The target was a DUF7673 domain-containing protein from Comamonadaceae: MTAPTATEKTARTLGDPIEALVHFFILATTESHSGARVAARLLLGLYNGDRFEFDLTDLRLLDASNLRRALALLEFDARAQMEVHAWLNHIYSRSDFGMRFEHMAHKWDLKGKCRRAALDKVPTVRFGGYLVEATPCA

The starting binder was a nanobody, numbered sequentially along its chain: QVQLVESGGGMVQPGGSLRLSCAASGFIFRFVDMSWVRRAPGKGPEWVSTISYDGGTTNYADSVKGRFTISRDNAKNTLYLQMNSLKPEDTALYYCAAIDPTGELEHWGQGTQVTVSS

All structures and binding effects described here were computed, not measured.

## Round 1: Ala101 and Ile102

In the binder's CDR3 loop, proline 101 was changed to alanine and threonine 102 to isoleucine. Pro101 had rested against the target's Phe25, Ile26 and Tyr92, while Thr102 grazed target Arg100. In this variant, the binder's predicted hold was far weaker. No reliable bound structure emerged, perhaps because the proline ring had both covered a hydrophobic patch and stiffened the loop. The starting design remained the current lead.

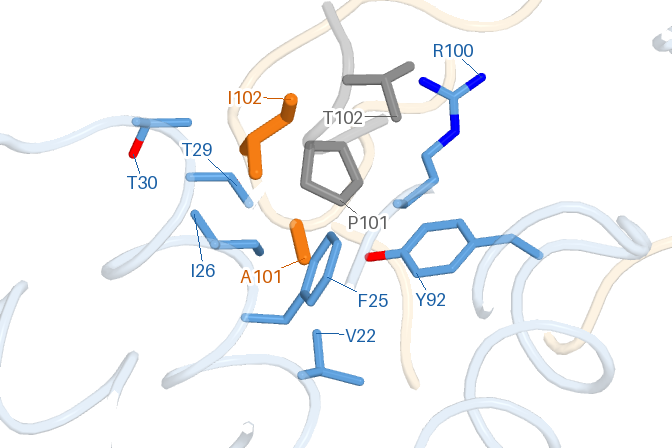
Proline 101 to alanine and threonine 102 to isoleucine, overlaid on the earlier pose, with old side chains gray, new ones orange and target residues, including Phe25, Ile26 and Tyr92, blue. Here and below, any dashes link polar atoms that lie close in one sampled model; the discussion ignores those that don't recur across predictions.

## Round 2: Ile27 and Glu100

Binder phenylalanine 27 went to isoleucine and aspartate 100 to glutamate. Phe27 had brushed target Ile91 and Ser93, and Asp100 had formed a salt bridge with target Arg94. The pair probably impaired predicted binding and was dropped. The binder's placement was uncertain, leaving the cause unclear, but preserving charge was evidently not enough.

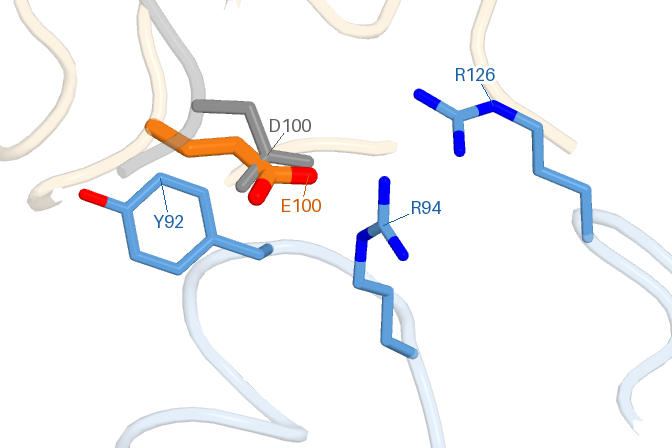
Aspartate 100 to glutamate, overlaid near target Tyr92, Arg94 and Arg126.

## Round 3: Ala101 and Asp102

Binder proline 101 went to alanine at the target's hydrophobic patch, and threonine 102 to aspartate near target Arg100. In the calculations, this appeared to compromise binding severely, and the current lead stood. No convincing complex formed. Ala101, shared with round 1, was the natural suspect, though it was never tested alone.

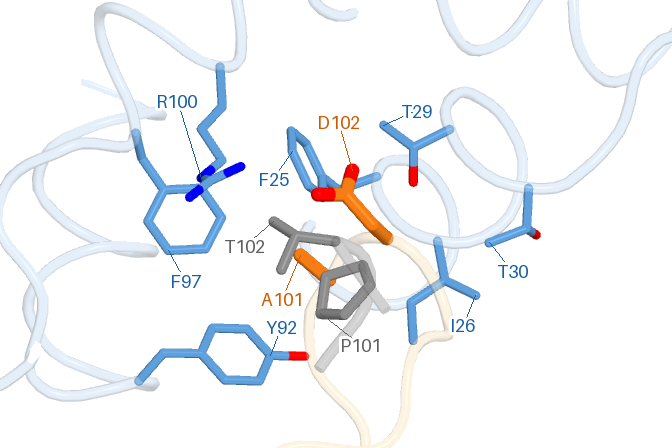
Proline 101 to alanine and threonine 102 to aspartate, overlaid near target Phe25, Tyr92 and Arg100.

## Round 4: Val101 and Asp102

At the same target patch, binder proline 101 went to valine, alongside threonine 102 to aspartate. With these substitutions, the modelled binder held the target much less firmly and was discarded. Its position was unresolved. Valine is nonpolar and close to proline in size, hinting that ring shape mattered beyond hydrophobicity.

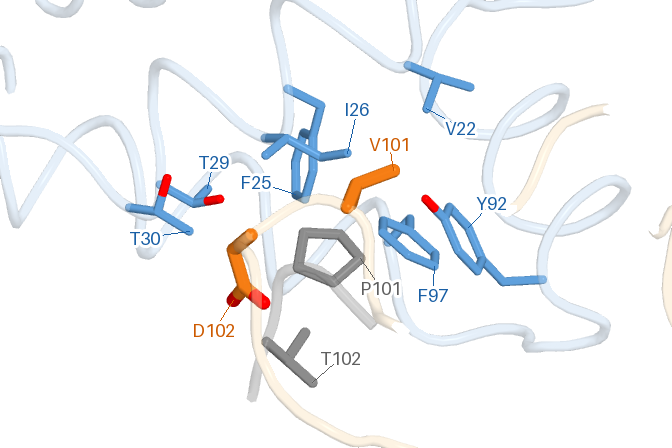
Proline 101 to valine and threonine 102 to aspartate, overlaid near target Phe25, Ile26 and Tyr92.

## Round 5: Thr28 and Trp101

Binder isoleucine 28 went to threonine and proline 101, on the hydrophobic patch, to tryptophan. Ile28, in CDR1, had leaned on target His90 and Ile91, sharing a backbone hydrogen bond with the latter. The predicted complex was likely looser than with the current lead, which was retained. Without a dependable structure, one could only suppose that threonine offered less nonpolar surface or that tryptophan fitted poorly.

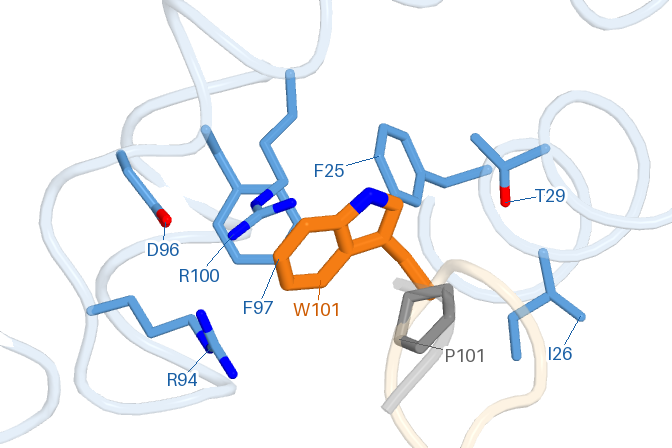
Proline 101 to tryptophan, overlaid near target Phe25, Ile26 and Phe97.

## Round 6: Leu26 and Arg99

Binder glycine 26 went to leucine and isoleucine 99 to arginine. They had only skimmed target Ser93 and Tyr92, respectively. In this variant the computed hold was weaker, so neither substitution was kept. No clear binding mode emerged, and the faint original contacts did not explain the loss.

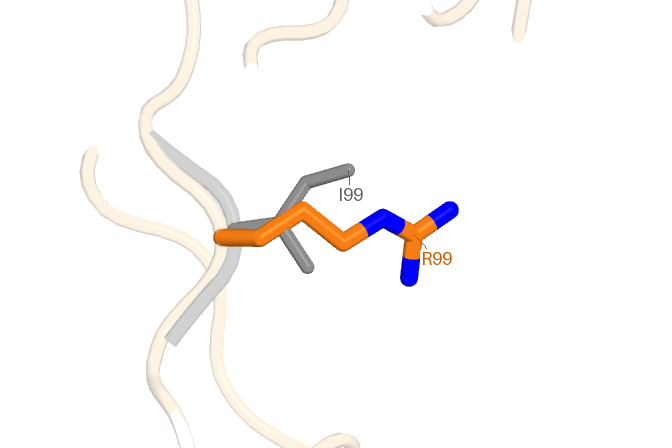
Isoleucine 99 to arginine on the earlier pose, with no target residue close enough to draw.

## Round 7: Leu33 and Gly104

Binder aspartate 33 went to leucine and glutamate 104 to glycine. Asp33 had lightly touched target Ile26, as Glu104 had target Arg94 and Arg100. The pair probably impaired predicted binding greatly and was set aside. The binder could not be placed reliably. Lost charge attraction or a floppier CDR3 may have contributed.

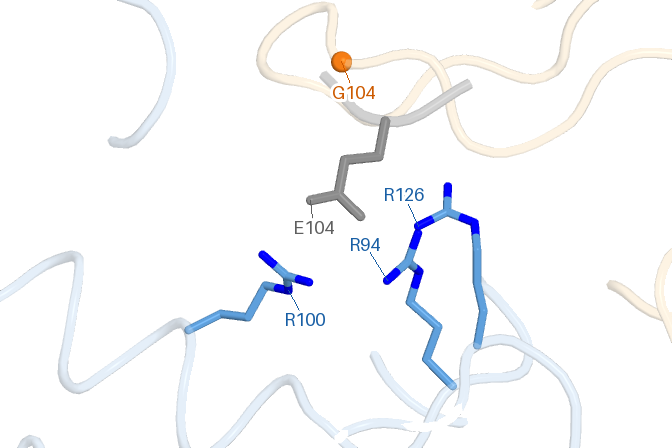
Glutamate 104 to glycine, overlaid near target Arg94, Arg100 and Arg126.

## Round 8: Ser53 and Leu99

Binder tyrosine 53 went to serine and isoleucine 99 to leucine. Tyr53, in CDR2, had lain against target Glu19 and hydrogen-bonded to it, while Ile99 grazed target Tyr92. By prediction, the substitutions appeared to compromise binding, leaving the starting design in the lead. The geometry was uncertain, but serine was plausibly too short to replace tyrosine's contacts.

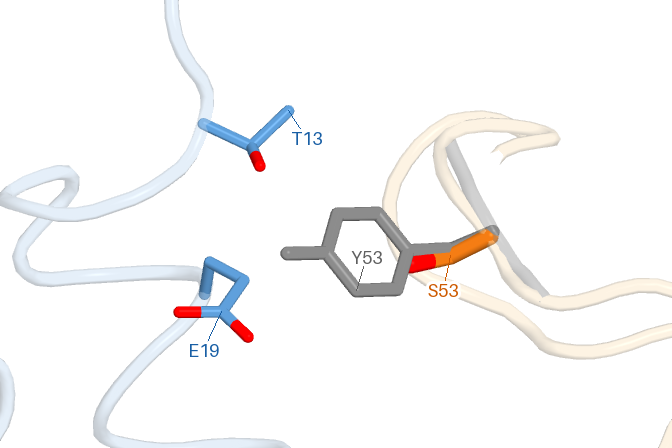
Tyrosine 53 to serine, overlaid near target Thr13 and Glu19.

## Round 9: Tyr31, His33 and Glu102

Binder phenylalanine 31 went to tyrosine, aspartate 33 to histidine and threonine 102 to glutamate. Phe31 had packed against target Ile18 and Ile91, while the other two brushed target Ile26 and Arg100, respectively. With all three, the modelled binder held the target far more firmly and became the current lead.

The binder shifted. Tyr31 kept the old contacts, added target Glu19 and Val22, and hydrogen-bonded to target Asp16, presumably through its new hydroxyl. His33 settled against target Ile26. Glu102 reached target Thr29 and Phe127 and formed a salt bridge with target Arg100, although binder Asp100 lost its bridge to target Arg94. Each substitution added contacts, so any could have contributed.

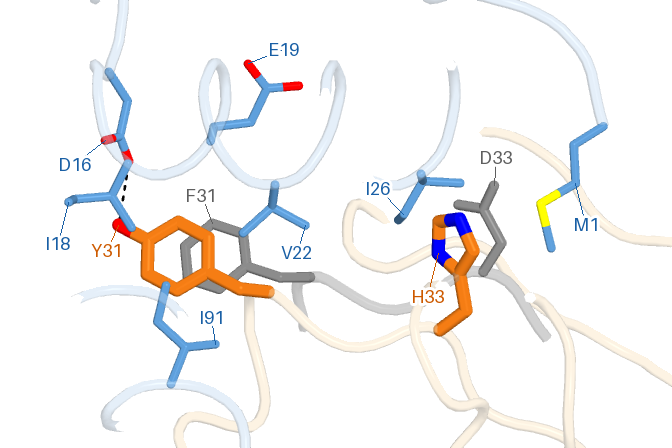
Phenylalanine 31 to tyrosine and aspartate 33 to histidine, with target Asp16, Ile18, Val22 and Ile26.

## Round 10: Asn104 and Ala106

Binder glutamate 104 went to asparagine and glutamate 106 to alanine. Glu104 had lacked a stable partner, whereas Glu106 had formed a salt bridge with target Arg94. The predicted complex was likely tighter than with the current lead, and both substitutions were carried forward.

The new residues made only glancing contacts, but the binder moved, bringing its Pro101 against target Ile26 and its His107 into a hydrogen bond with target Tyr92's backbone. Better seating may have outweighed the lost salt bridge.

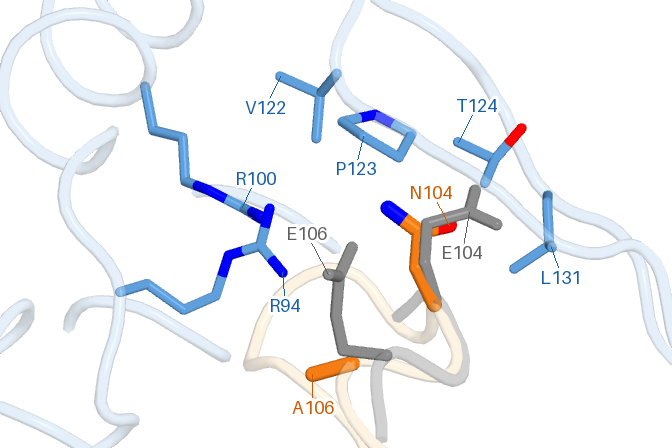
Glutamate 104 to asparagine and glutamate 106 to alanine, with the old binder overlaid on the new pose near target Arg94, Arg100 and Thr124.

## Round 11: Glu101 and Phe105

Binder proline 101 went to glutamate and leucine 105 to phenylalanine. Pro101 had nestled among target Phe25, Ile26, Tyr92 and Phe97, its backbone hydrogen-bonded to target Thr29. Leu105 had made no lasting contact. In this variant the predicted hold was far weaker, and the current lead stayed. No trustworthy arrangement emerged, but exchanging a rigid ring for a charge in a nonpolar pocket was probably costly.

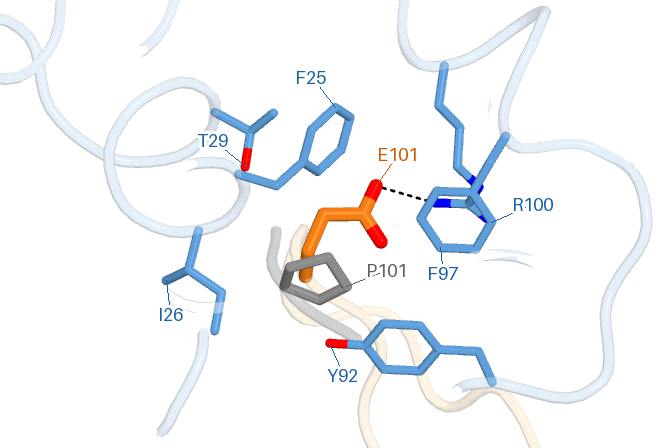
Proline 101 to glutamate, with target Phe25, Ile26, Tyr92 and Phe97.

## Round 12: Met31, Lys53 and Glu99

Binder tyrosine 31 went to methionine, tyrosine 53 to lysine and isoleucine 99 to glutamate. The tyrosines had covered the target helix around Val22, hydrogen-bonding to target Asp16 and Glu19, respectively. Ile99 had grazed target Tyr92. Together the substitutions probably impaired predicted binding, and none was kept.

The binder shifted, and Met31 missed target Asp16, while Lys53 formed a salt bridge with target Glu19 but missed Ile26. Glu99 remained marginal. Even with another bridge, from binder Arg30 to target Asp16, charge pairing seemed a poor replacement for the tyrosines.

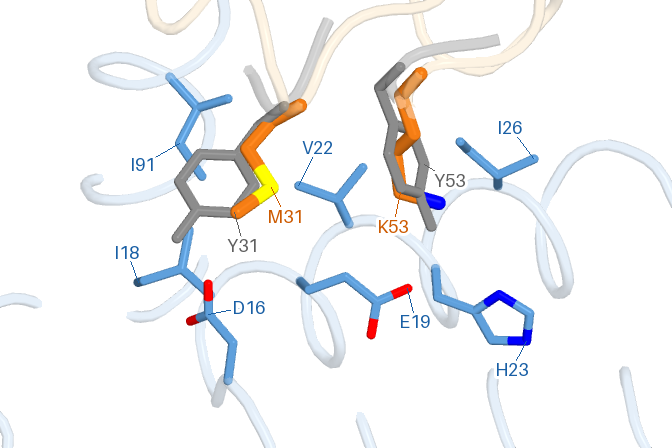
Tyrosine 31 to methionine and tyrosine 53 to lysine, with target Asp16, Glu19, Val22 and Ile26.

## Round 13: Phe28 and His31

Binder isoleucine 28 went to phenylalanine and tyrosine 31 to histidine. Both had touched target Ile91, and Tyr31 had also bonded to target Asp16. Computationally, the pair appeared to compromise binding severely and was dropped.

Phe28 preserved the old contacts and added target His90, whereas His31 lost target Asp16 and Ile91, making it the likelier cause. Binder Gly26 also lost its backbone hydrogen bond to target Ser93.

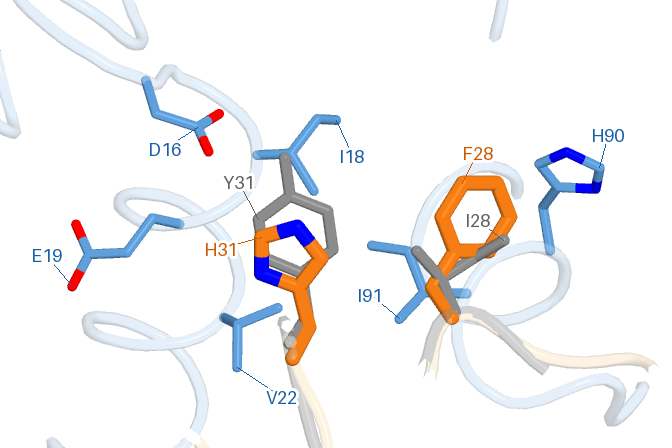
Isoleucine 28 to phenylalanine and tyrosine 31 to histidine, with target Asp16, His90 and Ile91.

## Round 14: Leu99 and Val106

Binder isoleucine 99 went to leucine and alanine 106 to valine. They had barely reached target Tyr92 and Arg94, respectively. With these substitutions, the modelled binder held the target more firmly and became the current lead.

Leu99 stayed peripheral, but the larger Val106 pressed against target Arg94. Binder Ile28 and Asp100 gained packing with target His90 and Arg100, respectively. This snugger fit perhaps outweighed losses elsewhere, including binder Pro101's hydrogen bond to target Thr29.

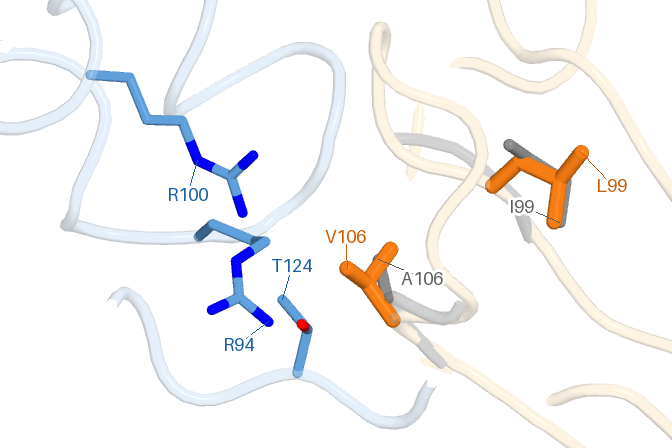
Alanine 106 to valine and isoleucine 99 to leucine, with target Arg94, Arg100 and Thr124.

## Round 15: Pro53 and Ile99

Binder tyrosine 53 went to proline and leucine 99 back to isoleucine. Tyr53 had hydrogen-bonded to target Glu19 and covered Val22 and Ile26 on that helix, while Leu99 brushed target Tyr92. The predicted complex was likely looser than with the current lead, which was kept.

In the shifted complex, Ile99 reached target Phe127, but Pro53 had no stable partner, and binder Tyr31 and His33 lost target Val22 and Ile26, respectively. Removing the tyrosine probably cost coverage of this helix.

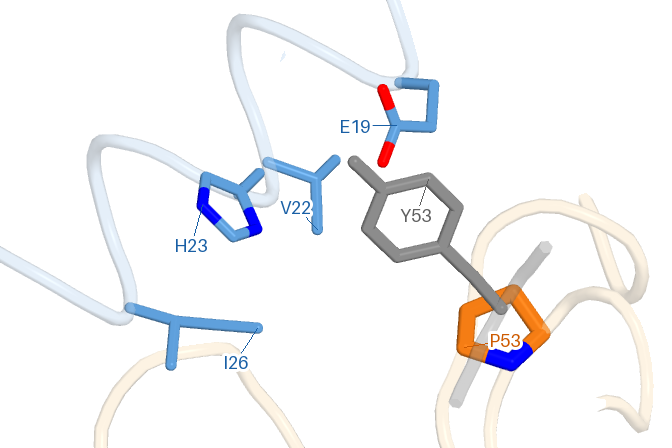
Tyrosine 53 to proline, with target Glu19, Val22, His23 and Ile26.

## What the predictions favored

The best design came from round 14 and was predicted to bind far better than the start. It carried the new residues Tyr31, His33, Leu99, Glu102, Asn104 and Val106: QVQLVESGGGMVQPGGSLRLSCAASGFIFRYVHMSWVRRAPGKGPEWVSTISYDGGTTNYADSVKGRFTISRDNAKNTLYLQMNSLKPEDTALYYCAALDPEGNLVHWGQGTQVTVSS

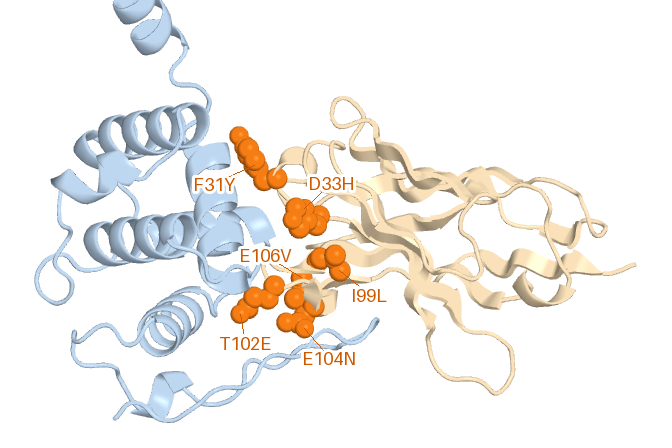
The final complex, with the target pale blue, the binder pale orange and the substituted side chains as orange spheres.

The predictions favored proline at binder position 101, seated among target Phe25, Ile26, Tyr92 and Phe97. Every variant replacing it fared worse, although each carried a second substitution. They also favored tyrosines at binder positions 31 and 53, which combined broad helix packing with hydrogen bonds to target Asp16 and Glu19.

Around this core, the favored binder placed nonpolar Ile28, Val32 and Val106 against target Ile91, Tyr92 and Arg94, respectively, the His33 ring against target Ile26, and the long Glu102 against target Thr29 and Val132. Binder Gly26, Ile28 and His107 hydrogen-bonded along target residues 91 to 93, while binder Leu105 and framework residues Val37 and Pro45 met target Phe127.

The choices to avoid, by these predictions, were replacing Pro101, whether with small, bulky or charged residues, and giving up either tyrosine. Close packing with well-placed hydrogen bonds appeared to matter more than any particular salt bridge.